Client: Which surface of the target does this minibinder cover?

Consultant: A mostly helical face of dynein regulatory complex subunit 6 from Coemansia, where nonpolar side chains lie among serines, threonines and a few charged groups. The structures and changes in binding described here are all computed, not measured.

Client: The target sequence is: MSQLLNPCVNLKVLDMNLCGNMRSSELASLFTHNLQMCKSLEYLDICETPFSVHSMATALMIMPELQYLDISDTEADDELLFVISNCNTNLKYISLTRCINVSDAGIELLVEKCKQLETISISDCPYIDNHAFIEEHNIRIEVEGEDGFESLSDD

The starting binder is: MSIEFDIDNDEPSDEDLAEAKKVRKQFPSIYGNMDIESIVLLLKALYYLAKGDDEKHDKAYDRLMARQ

What does the first trial, H57K in the binder's fourth helix, do?

Consultant: Predicted affinity decreases sharply. Binder His57 rests against target His54 and hydrogen-bonds to target Thr58, whereas the lysine variant has no reliable placement. A flexible, charged chain probably cannot replace the compact ring.

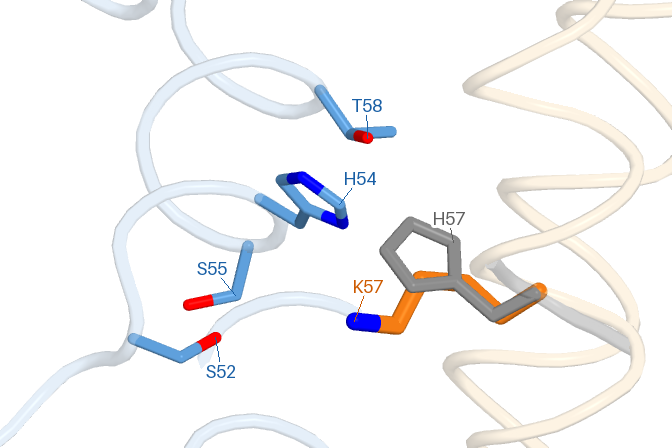
H57K is overlaid on the earlier pose near target His54 and Thr58, with the old side chain gray, the new one orange and target residues blue. Here and below, any dashes link polar atoms that lie close in one sampled model; the description keeps to bonds found in a majority of the models.

Client: What about A50D, in the third helix?

Consultant: The modelled interaction gets stronger, making this the reference, the design that later edits build on. Binder Ala50 touches target Ala28 and Ser29; aspartate instead meets target Thr32 and hydrogen-bonds to it. A short acceptor seems to suit this hydroxyl-rich patch.

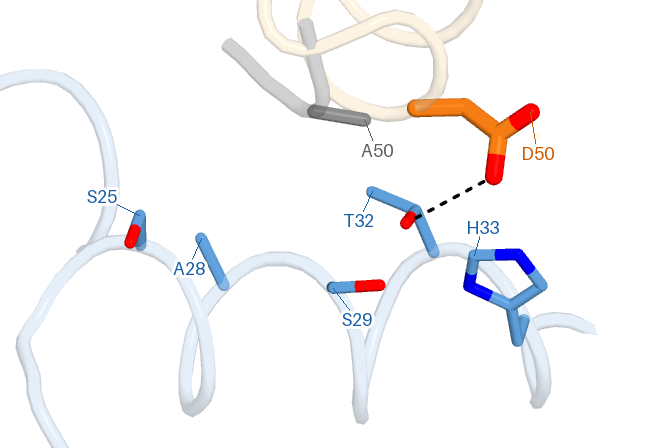
A50D is shown with target Ala28, Ser29 and Thr32.

Client: And L42F, in the same helix?

Consultant: The calculation strongly disfavors it. Binder Leu42 lies against target Met61, and with phenylalanine the binding arrangement becomes uncertain. Both are hydrophobic, so the ring's size or shape may be the problem.

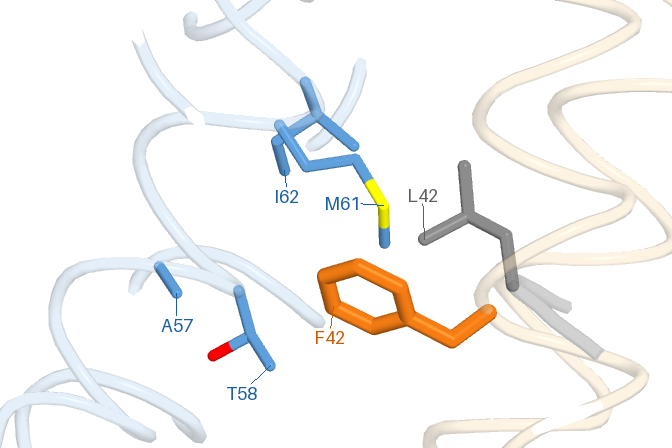
L42F appears beside target Met61 and Ile62.

Client: How does D50H fare?

Consultant: Predicted affinity falls a long way. Binder Asp50 hydrogen-bonds to target Thr32, while histidine touches and bonds to target Ser29. Since a hydrogen bond survives, the contacts alone don't explain the loss.

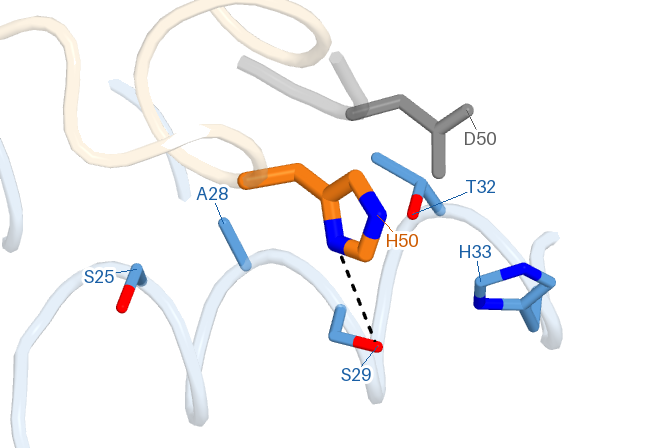
D50H is drawn with target Ser29 and Thr32.

Client: What happens with L49S/Y61V?

Consultant: The modelled interaction gets much weaker. In the reference, binder Leu49 nestles against target Ala28, Thr32 and Thr58. Binder Tyr61, in the fourth helix, covers target His54, Ala57 and Met61 and hydrogen-bonds to target Glu79. The variant has no dependable pose. Smaller side chains presumably leave gaps, but this trial cannot separate the edits.

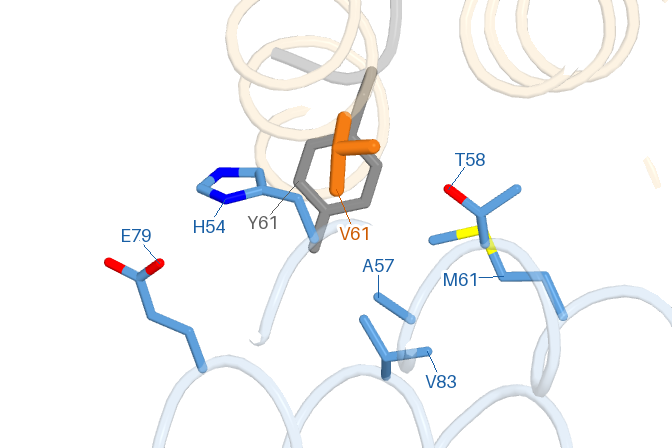
Y61V is shown among target His54, Ala57, Met61 and Glu79.

Client: And the pair L42F/D50E?

Consultant: It is heavily disfavored by the calculation. The reference's contacts with target Met61 and Thr32 give way to an uncertain complex. L42F already does comparable harm alone, so this says little about glutamate.

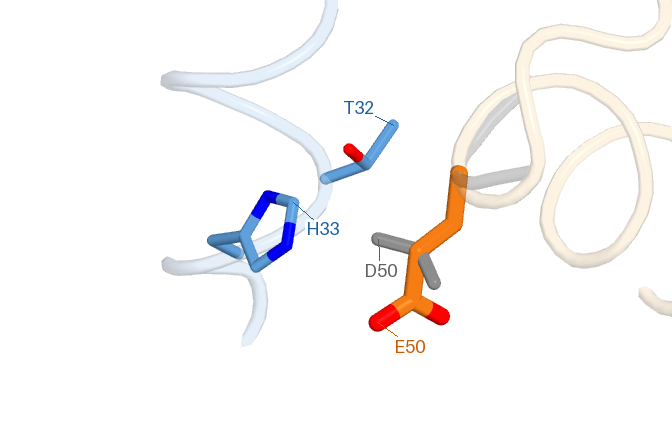
D50E is overlaid on the earlier pose beside target Thr32 and His33.

Client: What does L49R do?

Consultant: Predicted affinity decreases steeply. Binder Leu49 fits against target Ala28, Thr32 and Thr58, but no convincing fit emerges for the arginine variant. That snug site probably has little room for a long, charged group.

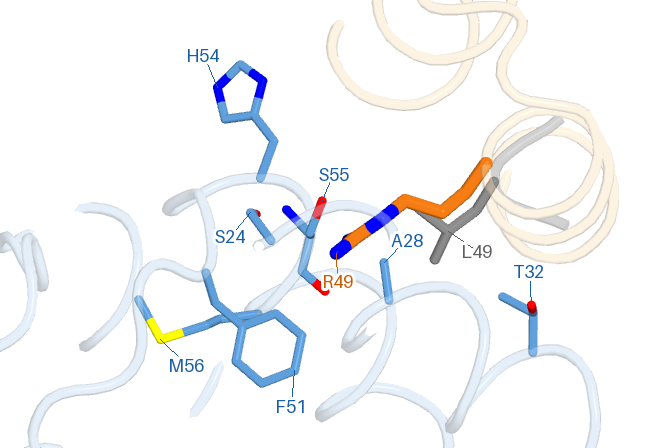
L49R is superimposed on the earlier pose near target Ala28, Thr32 and Ser55.

Client: And the opposite charge, L49D?

Consultant: The modelled interaction is again far weaker, with no trustworthy pose to replace leucine's packing. Arginine, aspartate and the earlier paired serine together suggest that binder position 49 needs nonpolar bulk, since polar groups are costly to remove from water.

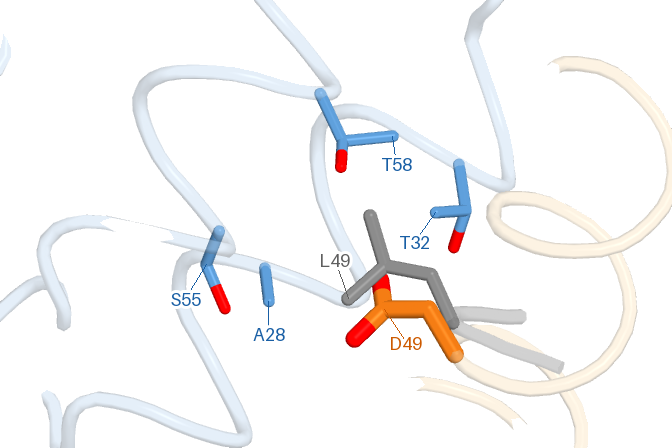
L49D is laid onto the earlier pose near target Ala28, Thr32 and Thr58.

Client: What comes of D62K, in the fourth helix?

Consultant: Predicted affinity increases, and D62K joins A50D in the reference. Binder Asp62 only grazes target His54, while lysine lies against it. Its longer chain may supply the reach, though the charge reversal could also matter.

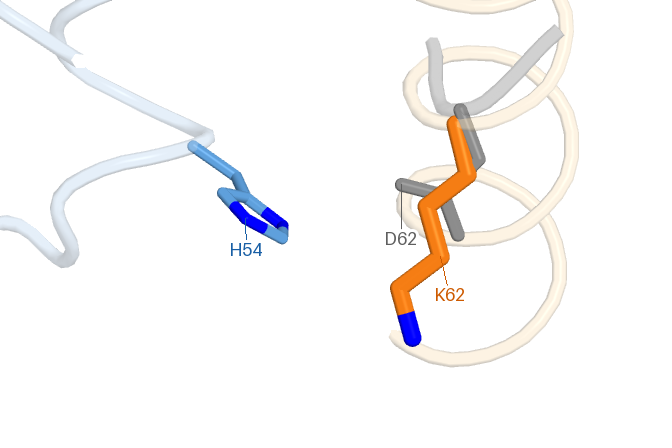
D62K is shown next to target His54.

Client: How about L42Y/A45Y, both in the third helix?

Consultant: The calculation disfavors it by a wide margin. Binder Leu42 contacts target Met61, and binder Ala45 just brushes target Thr58. With the tyrosines, the binder cannot be placed reliably. Crowding is plausible, but neither edit can be singled out.

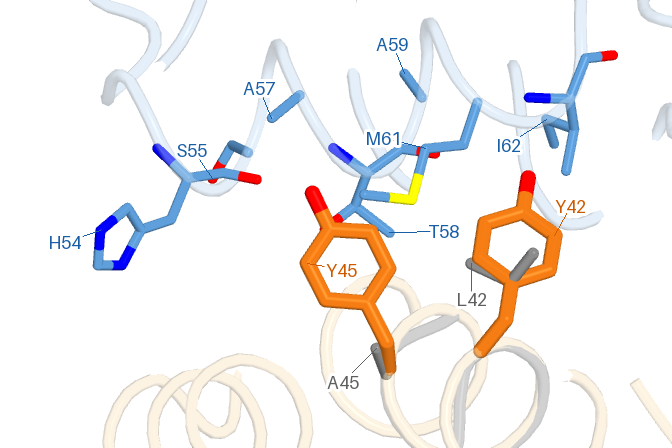
L42Y/A45Y is overlaid on the earlier pose around target Thr58, Met61 and Ile62.

Client: And S29E/K44M?

Consultant: This pair is favored by the calculation, and both edits enter the reference. In the second helix, binder Ser29 scarcely reaches target Pro64, whereas glutamate lies against target Lys39 and forms a salt bridge. Binder position 44, in the third helix, makes no lasting contact either way. Binder Phe27 also regains its starting contact with target Leu35. The salt bridge is an appealing explanation, but neither edit is tested alone.

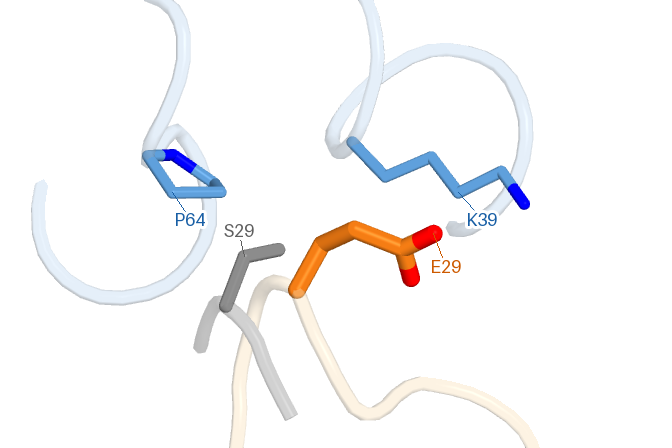
S29E appears with target Lys39 and Pro64.

Client: What does D16E do in the first helix?

Consultant: Predicted affinity is essentially unchanged, so the reference keeps Asp16. Neither side chain engages the target steadily, and the charge is conserved.

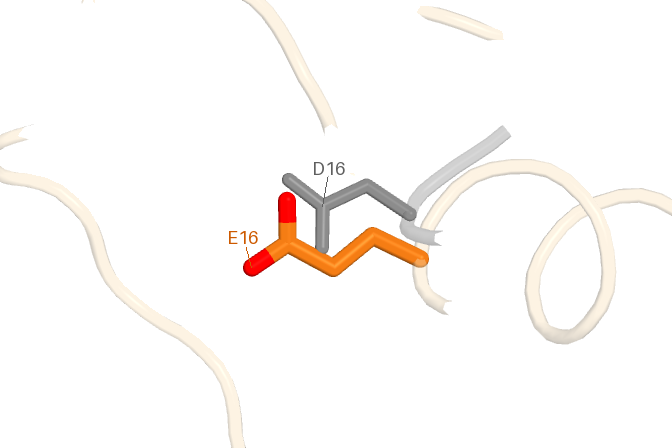
D16E is shown with no target residue close enough to draw.

Client: And I39T, in the third helix?

Consultant: The modelled interaction stays about level, and the edit is not kept. Neither isoleucine nor threonine has a persistent target contact here, which may be why added polarity matters so little.

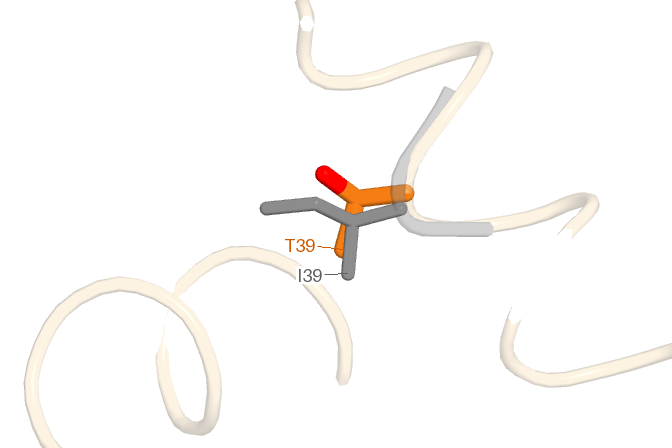
I39T is pictured with no target residue in drawing range.

Client: How does L42K turn out?

Consultant: Predicted affinity drops greatly. Like binder Leu42, lysine touches target Met61, and it even adds a hydrogen bond to that residue's backbone. The bond may not repay the cost of putting a charge against a nonpolar patch. Alongside the aromatic variants, this suggests that both shape and hydrophobicity count here.

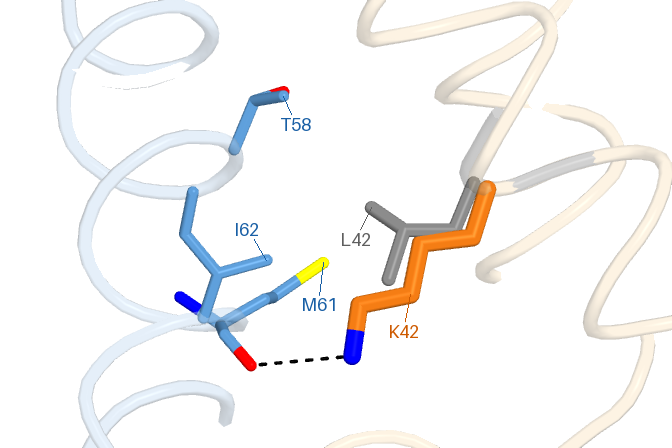
L42K is drawn near target Thr58, Met61 and Ile62.

Client: What about H57N?

Consultant: It is strongly disfavored by the calculation. Asparagine keeps the hydrogen bond to target Thr58 but loses histidine's contact with target His54, while binder Tyr61 picks up target Val83. Taken with H57K, this implies that the ring's packing matters beyond the hydrogen bond.

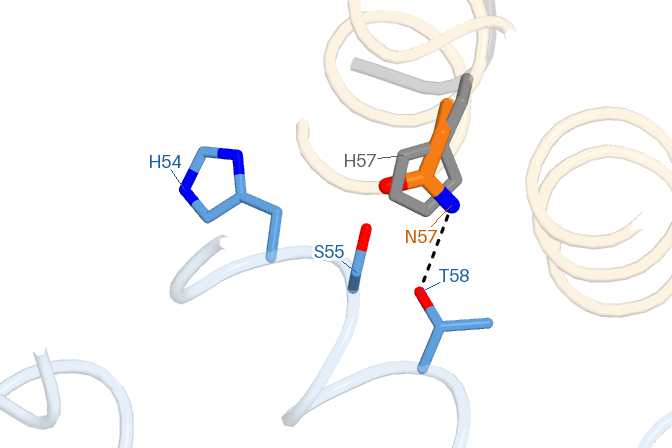
H57N is shown beside target His54 and Thr58.

Client: And I30L, in the second helix?

Consultant: The modelled interaction becomes far weaker. Binder Ile30 touches target Lys39, Ile62 and Pro64; leucine retains the latter two but loses Lys39. Isoleucine's branch near the backbone may fit better, although so modest a contact change hardly explains so large an effect.

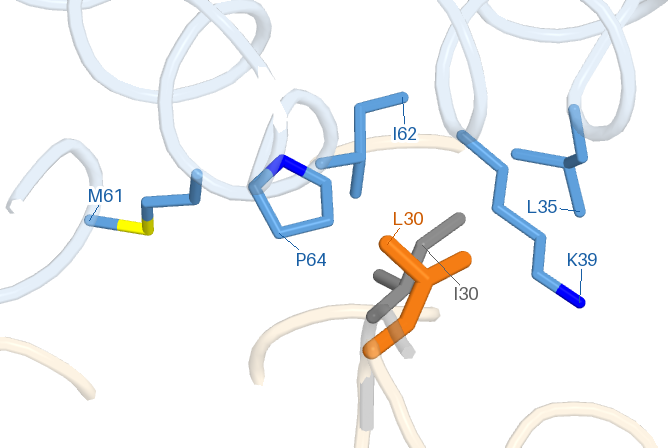
I30L appears among target Lys39, Ile62 and Pro64.

Client: Which design is best overall?

Consultant: The one carrying S29E/K44M/A50D/D62K. Its predicted affinity is far higher than the start's, and its interface is modelled with confidence. Its sequence is: MSIEFDIDNDEPSDEDLAEAKKVRKQFPEIYGNMDIESIVLLLMALYYLDKGDDEKHDKAYKRLMARQ

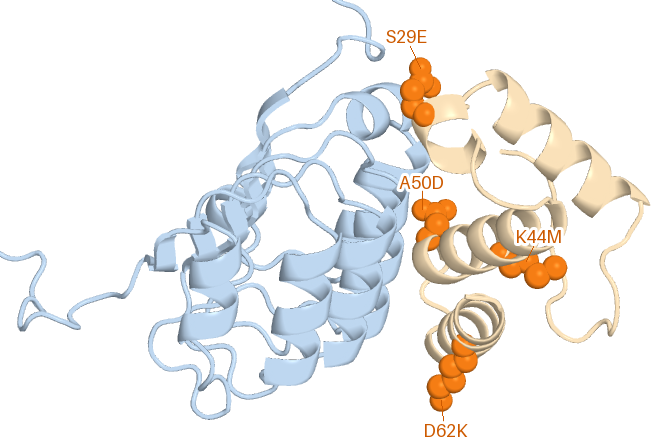
The whole final complex has the target in pale blue and the binder in pale orange, with side chains that differ from the start as orange spheres.

Client: So what does this target want from a binder?

Consultant: The predictions favor a closely fitted aliphatic core: binder Leu42 on target Met61, binder Leu49 by target Ala28 and Thr58, and binder Ile30 by target Lys39, Ile62 and Pro64. They also favor histidine at binder position 57, combining packing on target His54 with a hydrogen bond to target Thr58. Binder Tyr61 spans target His54 to Glu79, but is changed only in a pair. Binder Phe27, Leu46, Asp58, Leu64, Met65 and Gln68 also make contacts, though no trial probes them.

Around that core, the calculation favors binder Lys62 against target His54 and, with K44M alongside, binder Glu29 facing target Lys39. It also prefers binder Asp50 near the target's hydroxyl groups. In the final model that aspartate bonds to target Ser29 rather than Thr32, so its exact partner is uncertain.

The predictions argue against aromatics or lysine at binder position 42, charges at 49, histidine at 50, lysine or asparagine at 57, and even leucine at 30. A hydrogen bond kept or gained is no guarantee of stronger predicted binding when the rest of the side chain suits its surroundings less well.